# Substitutions in a minibinder against a RadC homolog

The binder covers a largely nonpolar face of β-strands, bordered by loops and a short stretch of helix, on a homolog of the DNA repair protein RadC from Enterobacterales.

Target: MAHQEREVFIVMYLDNQHCLLGCETLFTGTLSHTEVHPREVVKLALKHNAAAVILAHNHPSGTREISQQDKHITQRIVKALALVEVRVLDHLVVGNEVVSFAEQGLL

Starting binder, 88 residues: MRRRIRLDRDGAIFLFRLALAAEGEFTIELSEREKRLYRRFARRQGVDPDEVEEFFRPDASPEIRARFRVIAARLLARIRRAARRRRR

Modelled complex:
């Protein structure tokens, strides 16, 4: 199996044609440092003049389950970005397999 | 020549795995489709094809992982520079 020691959370900022404008790593750390702040996602969306984003993170354990914490932070980010007219296209959870929020009906 | 990086789901997964490699989080399980996408992205960014193939080795040593972290960081930097040129 893949060797994973840290949780990494990134946001990919896209234009209206879904072309990449920027790729920002918002968190790296141990499981105790998993919180991502919606205000930073919004700040960088404005900096990049983004129309849309894709969120992605891994679970160091390799689990493929979408946690309640994952759902909660995703909802907060969606609400925050909606106020500035930026769409969240998906949130990808990368473990032993890749799980898509959109495919699960959670976006 | 303009280098626009249209990002679909597979491209987003690839970009995320590149970011993991840059942080020292290494994975050896890429599908053949993901490997093709990785090669394509790397070629468009001007990366030496032989260096790209080191990422695919299932038996990567600590030395190979350290080299890949540097290569991944360079690839990310190139992608970020290309993306910045397209902002308005």
């Amino acid at each position: 199996m893949a060797h994973q020691e840290r949780e990494v959370f990134i946001v990919m900022y896209l234009d209206n044609q879904h072309c990449l404008l920027g790729c920002e790593t918002l968190f790296t750390g141990t499981l105790s440092h998993t919180e991502v702040h919606p205000r930073e996602v919004v700040k960088l969306a404005l900096k990049h003049n983004a129309a849309a984003v894709i969120l992605a993170h891994n679970h160091p354990s390799g689990t493929r389950e979408i946690s309640q914490q994952d759902k909660h932070i995703t909802q907060r980010i969606v609400k925050a970005l909606a106020l500035v007219e930026v769409r969240v296209l998906d949130h990808l959870v990368v473990g032993n397999e890749v799980v898509s929020f959109a495919e699960q009906g959670l976006l | 020549m303009r280098r626009r990086i249209r990002l679909d789901r597979d491209g987003a997964i690839f970009l995320f795995r590149l970011a993991l490699a840059a942080e020292g989080e290494f994975t050896i399980e890429l599908s053949e489709r993901e490997k093709r996408l990785y090669r394509r992205f790397a070629r468009r960014q001007g990366v030496d094809p032989d260096e790209v193939e080191e990422f695919f080795r299932p038996d990567a040593s600590p030395e190979i992982r350290a080299r890949f972290r540097v290569i991944a960081a360079r690839l990310l930097a190139r992608i970020r520079r290309a993306a910045r040129r397209r902002r308005r």

All structures and binding effects described here are computed, not observed. Each candidate carries two substitutions in the binder and is compared with the reference, the best design so far.

## Ala19→Ile/Ala72→Gln

Binder Ala19, in helix 1, rests on target Ile10; Ala72, in helix 4, has no steady target contact. Is this pair good or bad for binding?

Prediction: Neither. Ile19 also reaches target Cys23, but two hydrogen bonds to the target backbone disappear elsewhere, perhaps offsetting the gain. Gln72 stays off the interface.

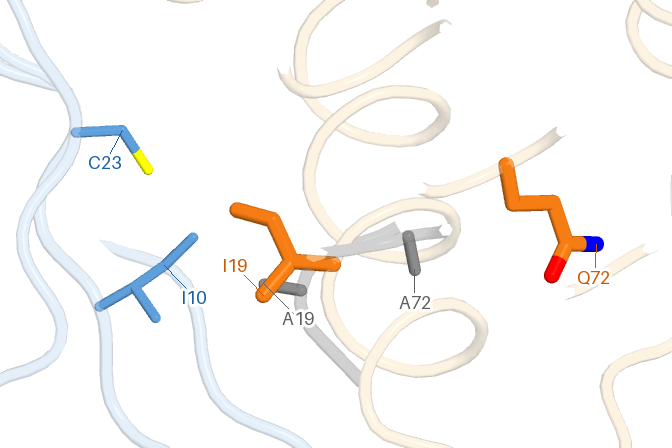
Ala19→Ile/Ala72→Gln with target Ile10 and Cys23; in close-ups, old side chains are gray, new ones orange and target residues blue. Here and below, any dashes link polar atoms that lie close in one sampled model; the text follows the consensus of the predictions, so the two can differ.

## Arg9→Ala/Arg17→Ala

In helix 1, binder Arg9 forms a salt bridge with target Glu103, and Arg17 grazes target Val94 and Val98. Does replacing both affect binding?

Prediction: It seems to, weakening it greatly. No reliable bound structure emerges. Losing the salt bridge is a plausible cause, though Arg17 may matter too.

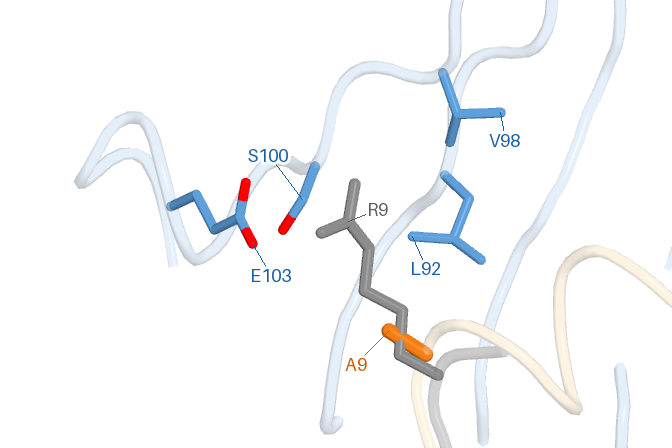
Arg9→Ala with target Leu92, Val98, Ser100 and Glu103.

## Leu7→Thr/Leu20→Phe

Binder Leu7, in the opening loop, packs against target Met12 and Leu14; binder Leu20, in helix 1, meets target Val8 and Asn58. What are these substitutions likely to do?

Prediction: Likely diminish binding. Thr7 keeps the backbone hydrogen bond to target His18 but loses Leu14. Phe20 spreads onto target Ile10, Ala56, His57 and Val94, where binder Phe16 already sits. Poorer nonpolar cover from threonine, or crowding between the rings, could be responsible.

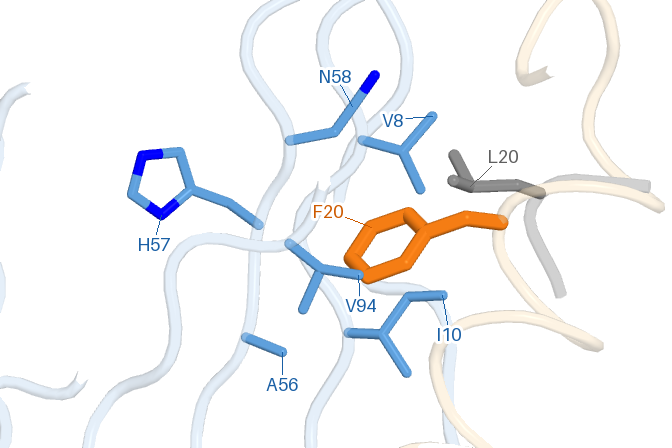
Leu20→Phe with target Val8, Ile10, Ala56, His57, Asn58 and Val94.

## Leu15→Gln/Glu25→Arg

Binder Leu15, in helix 1, lies against target Met12, Leu20 and Cys23. Glu25, in the following loop, touches target Glu5 and hydrogen-bonds to the backbone of target Arg6. Good or bad for binding?

Prediction: Very bad. The model cannot place this binder confidently. Glutamine may bury a polar amide on a nonpolar patch, while the new arginine may repel target Arg6.

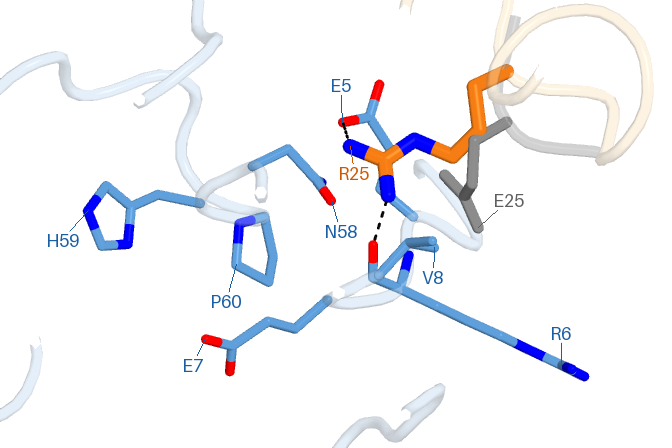
Glu25→Arg with target Glu5, Arg6, Glu7, Val8 and Asn58 to Pro60.

## Arg4→His/Glu29→Met

Binder loop residue Arg4 pairs with target Asp15 and touches target Cys19; Glu29, in another loop, has no lasting target contact. Do these substitutions affect binding?

Prediction: They don't appear to. His4 keeps Cys19 without the salt bridge, and Met29 finds no partner, suggesting that this charge pair is dispensable.

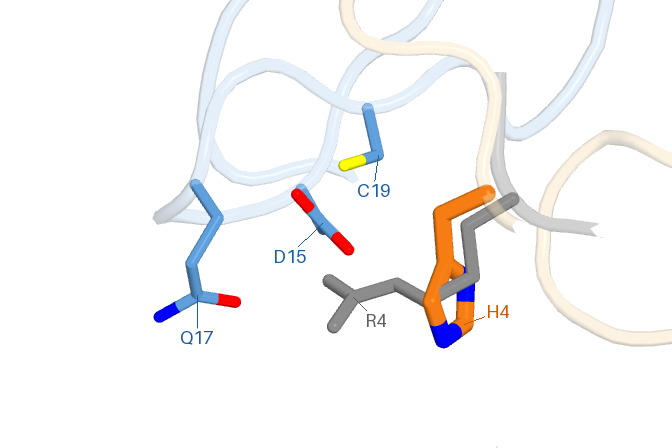
Arg4→His with target Asp15, Gln17 and Cys19.

## Glu25→Tyr/Phe26→Glu

Binder Glu25 contacts target Glu5 and Arg6, while its loop neighbor Phe26 makes no steady contact. What is this pair likely to do?

Prediction: Likely nothing. Tyr25 settles against target Gln4 instead, and Glu26 stays clear. The original contacts at binder position 25 seem inessential.

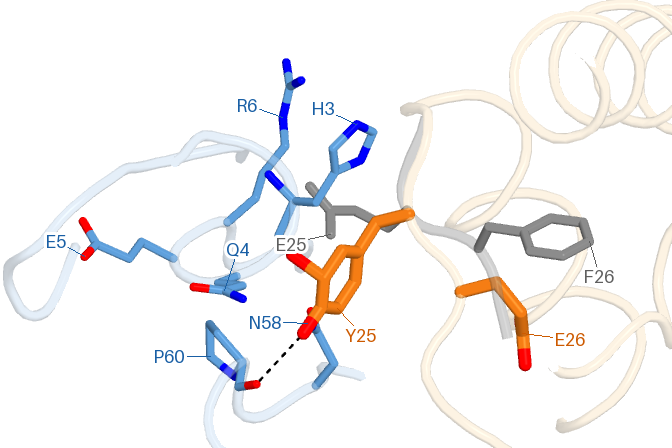
Glu25→Tyr/Phe26→Glu with target His3 to Arg6, Asn58 and Pro60.

## Ala19→Ile/Ile79→Ala

Binder Ala19 rests on target Ile10, and Ile79, in helix 4, just brushes target Leu20. Good or bad for binding?

Prediction: Good, and this becomes the reference. Ile19 only skims target Ile10 and Cys23, but Ala79 and binder Leu7 now pack against target Leu20, and binder Arg86 pairs with target Asp15. Since Ile19 brought no gain earlier, a smaller residue 79 may be letting helix 4 sit closer, although neither substitution is tested alone.

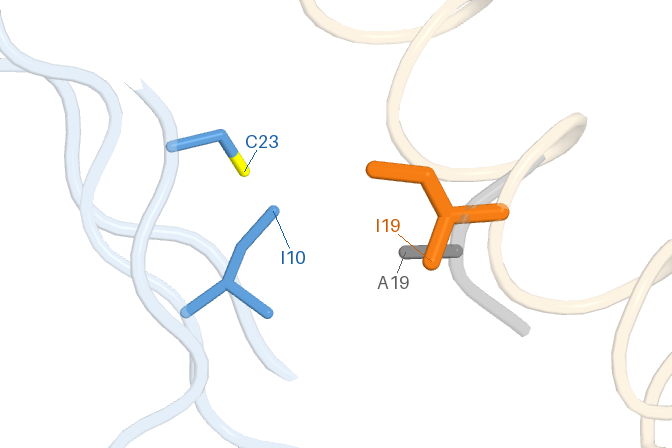
Ala19→Ile with target Ile10 and Cys23.

## Leu30→Pro/Phe68→Leu

Neither binder Leu30, in the loop after helix 1, nor Phe68, in helix 4, steadily touches the target. Does changing them affect binding?

Prediction: It seems to, improving it greatly, and both are carried forward. The new residues also stay off the target, while binder Phe26 gains target Pro60. Contacts hardly explain so large an effect; proline may restrain the loop, or leucine may alter the binder's internal packing.

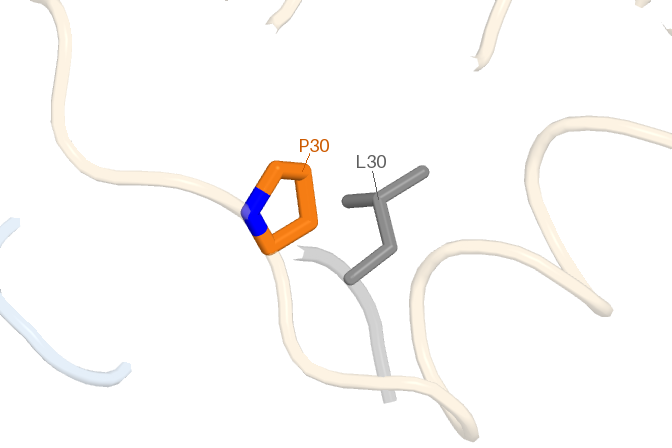
Leu30→Pro, with no target residue near enough to draw.

## Arg4→Gly/Ala79→Ile

Binder Arg4 now engages target Asp15, Gln17 and Cys19, and Ala79 sits on target Leu20. What is this pair likely to do?

Prediction: Likely diminish binding. Gly4 retains only a faint touch on Cys19, and both Ile79 and binder Leu7 loosen from target Leu20. This fits a preference for a small residue 79, but glycine may also slacken the opening loop.

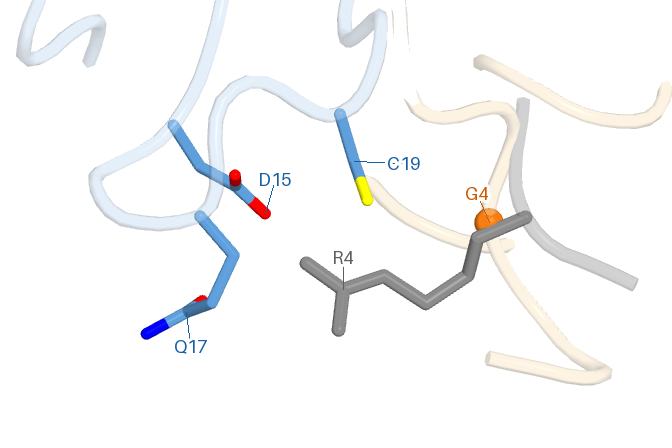
Arg4→Gly with target Asp15, Gln17 and Cys19.

## Ala12→Lys/Ala83→Val

Binder Ala12, in helix 1, nestles against target Met12 and Ile54; Ala83, in helix 4, grazes target Leu21. Good or bad for binding?

Prediction: Very bad. No convincing complex forms. Lysine probably forces a long, charged side chain into a tight nonpolar site, though valine could contribute.

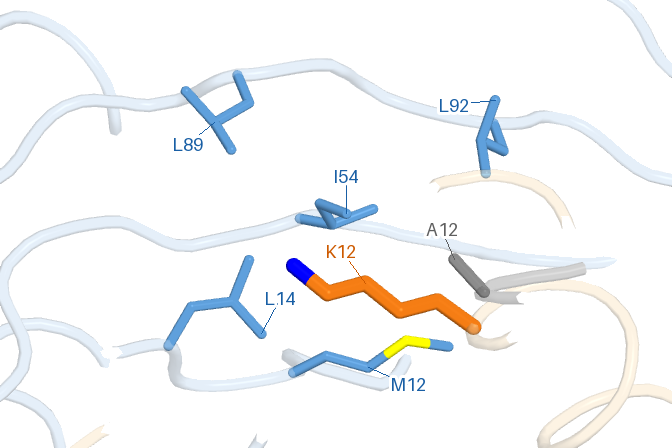
Ala12→Lys, laid onto the reference's pose, with target Met12, Leu14, Ile54, Leu89 and Leu92.

## Ala12→Ile/Phe16→Ala

Binder Ala12 meets target Met12 and Ile54. One turn along, Phe16 covers target Ile10, Ala56, His57, Asn58 and Val94. Does redistributing this bulk affect binding?

Prediction: It seems to, weakening it sharply. Ile12 keeps both partners, but Ala16 scarcely reaches the surface. The binder shifts, and its Ile5 loses a backbone hydrogen bond to target Leu20. Removing the ring probably leaves a cavity, and isoleucine may push the helix outward.

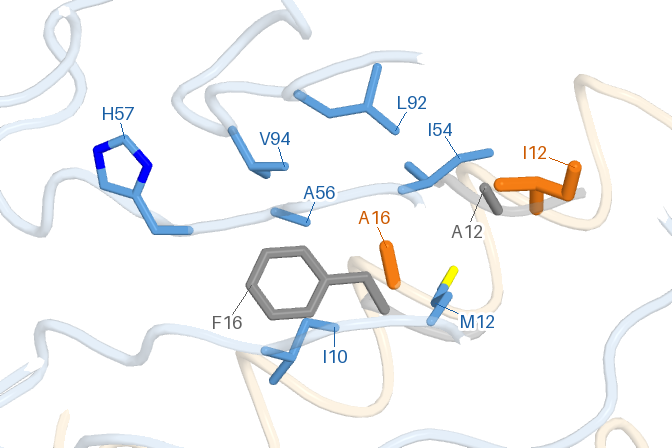
Ala12→Ile/Phe16→Ala with target Ile10, Met12, Ile54, Ala56, His57, Leu92 and Val94.

## Arg9→Thr/Leu15→Val

Binder Arg9 lies on target Leu92 and pairs with target Glu103; Leu15 touches target Leu20. What are shorter side chains likely to do?

Prediction: Likely diminish binding greatly. Thr9 loses the salt bridge and only brushes target Asp90 and Leu92, while Val15 has no steady contact. Both may be too short, and β-branched residues also suit helices poorly.

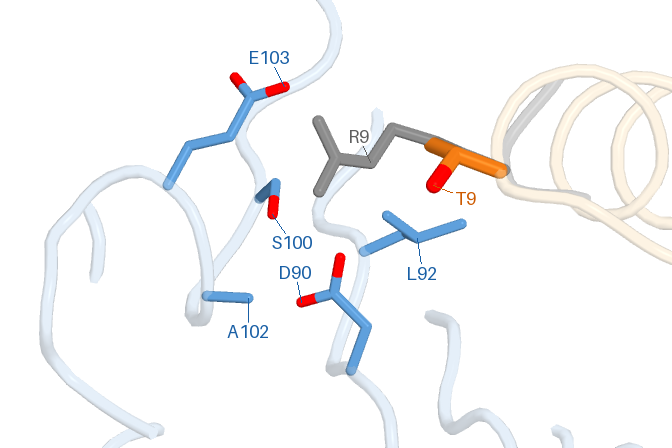
Arg9→Thr with target Asp90, Leu92, Ser100, Ala102 and Glu103.

## Ile13→Ala/Ser31→Pro

Binder Ile13, in helix 1, packs against target Val98; loop residue Ser31 has no regular partner. Good or bad for binding?

Prediction: Good, giving a new reference. Ala13 still touches Val98, and Pro31 meets target Glu97. Binder Glu34 gains Glu97 and a hydrogen bond to the Val98 backbone, while Arg9 reaches target Ser100. Less bulk, a stiffer loop, or both may let helix 2 approach this edge.

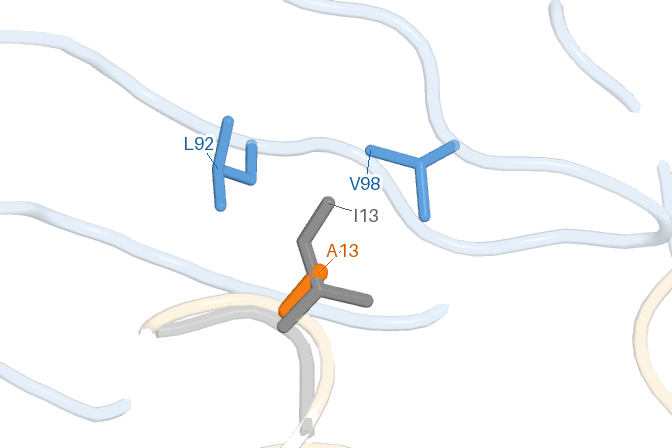
Ile13→Ala with target Leu92 and Val98.

## Arg6→Gln/Glu34→Gly

Binder Arg6, in the opening loop, touches target Cys19 and hydrogen-bonds to the backbone of target Gln17. Glu34, in helix 2, holds target Glu97 and Val98. Does this pair affect binding?

Prediction: It seems to weaken it. Gln6 preserves both interactions, whereas Gly34 keeps none, and binder Phe26 loses target Asn58 and Val94. Glycine is the likelier cause, removing a hydrogen bond and possibly fraying the helix.

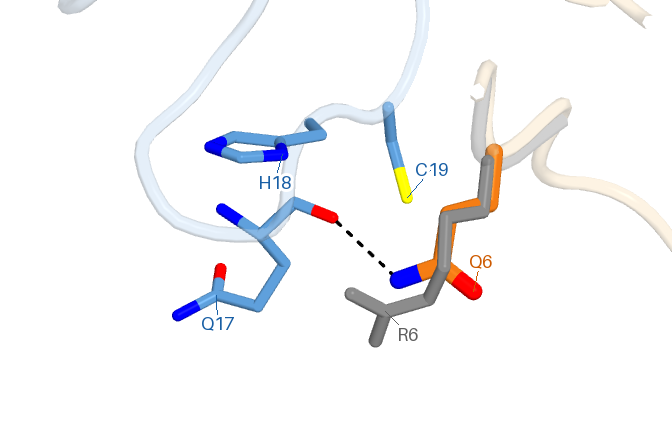
Arg6→Gln with target Gln17, His18 and Cys19.

## Phe26→Pro/Ile28→Phe

Binder Phe26 now lies on target Asn58, Pro60, Val94 and Gly95, and its loop neighbor Ile28 on target Gly95 and Asn96. What is this pair likely to do?

Prediction: Likely nothing. Pro26 touches target Glu5 and Pro60, while Phe28 extends across target Pro60, Ser61 and Gly62. One ring may be standing in for the other.

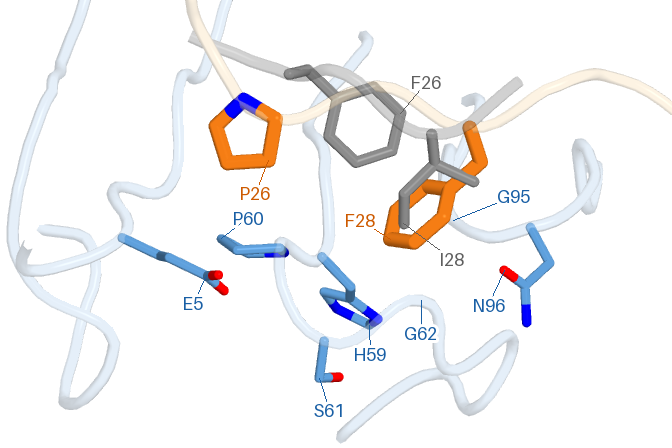
Phe26→Pro/Ile28→Phe with target Glu5, His59 to Gly62, Gly95 and Asn96.

## Asp10→Ser/Phe26→Pro

Binder Asp10, in helix 1, has no steady target contact; Phe26 lies on the patch around target Pro60. Good or bad for binding?

Prediction: Neither. Ser10 and Pro26 both stay off the target, and binder Arg17 gains a hydrogen bond to the backbone of target Asn96. The ring appears dispensable even without Phe28 to replace it.

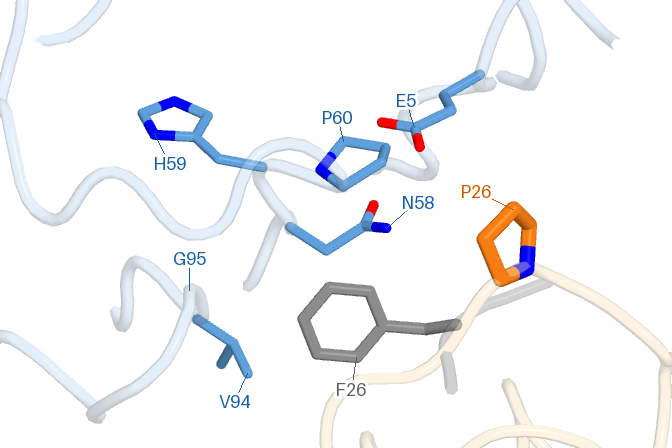
Phe26→Pro with target Glu5, Asn58 to Pro60, Val94 and Gly95.

## Ile28→Phe/Arg86→Ala

Binder Ile28 touches target Gly95 and Asn96; Arg86, in helix 4, pairs with target Asp15. Do these substitutions affect binding?

Prediction: They don't appear to. Phe28 again covers target Pro60 to Gly62, but binder Phe26 loses most of its partners, as if the rings compete. Ala86 gives up the salt bridge, with no evident net cost.

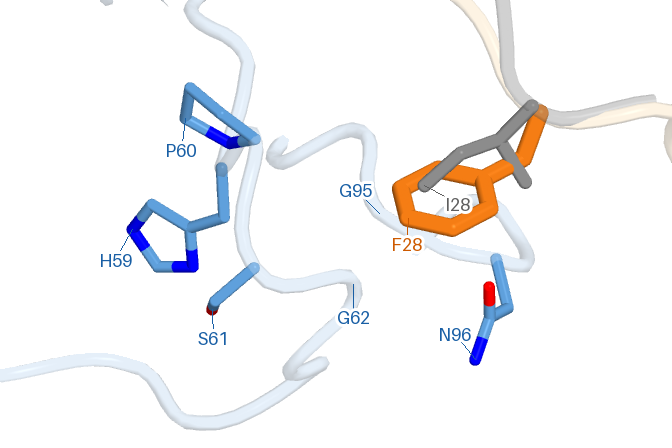
Ile28→Phe with target His59 to Gly62, Gly95 and Asn96.

## Phe26→Pro/Ala66→Arg

Binder Phe26 rests near target Pro60 and Val94, while Ala66, in helix 4, lies off the interface. What is this pair likely to do?

Prediction: Likely nothing. Pro26 merely grazes target Gln4, and Arg66 finds no partner. Binder Arg17 again bonds to the backbone of target Asn96, which may compensate.

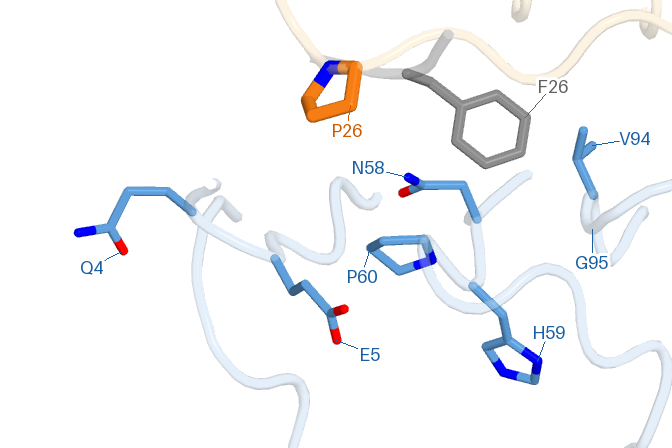
Phe26→Pro with target Gln4, Glu5, Asn58 to Pro60, Val94 and Gly95.

## What this target wants from a binder

The best design carries Ile13→Ala/Ala19→Ile/Leu30→Pro/Ser31→Pro/Phe68→Leu/Ile79→Ala. It is predicted to bind far better than the start, with a confidently modelled interface.

Final binder: MRRRIRLDRDGAAFLFRLILAAEGEFTIEPPEREKRLYRRFARRQGVDPDEVEEFFRPDASPEIRARLRVIAARLLARARRAARRRRR

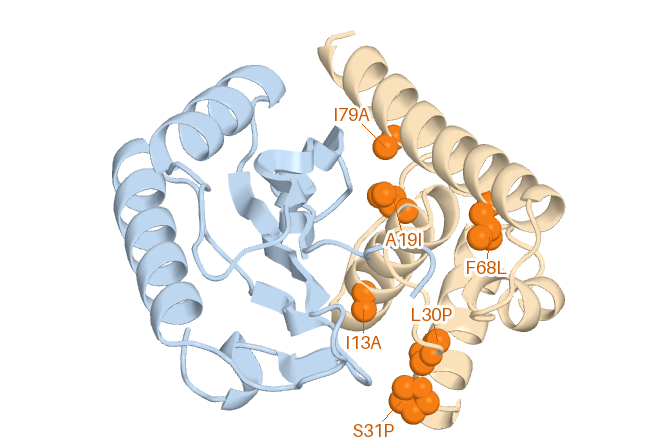
The whole final complex, with the target pale blue, the binder pale orange and side chains that differ from the start as orange spheres.

Because substitutions come in pairs, preferences at single positions are inferences. The predictions favor a helix 1 fitted closely to the target's nonpolar strands: binder Phe16 over target Ile10, Ala56 and Val94, a small Ala12 against target Met12 and Ile54, and leucines retained at 15 and 20. Binder Arg9 supplies length and positive charge for target Asp90 and Glu103.

On one flank, the favored binder uses the backbones of Ile5 and Leu7 to bond with target Leu20 and His18, while Leu7 covers target Met12 and Leu14. On the other, binder Glu34 reaches the target's Val98 backbone. Alanines at binder positions 13 and 79, prolines at 30 and 31, and Leu68 accompany the predicted gains, so the binder's own shape deserves attention. Its positions 25, 26 and 28 tolerate variety, and either salt bridge to target Asp15 seems expendable.

The predictions disfavor shortening binder Arg9 or Phe16, putting polar or bulky residues where Ala12 sits, replacing Leu7 or Leu15 with shorter or more polar side chains, and placing glycine at 4 or 34.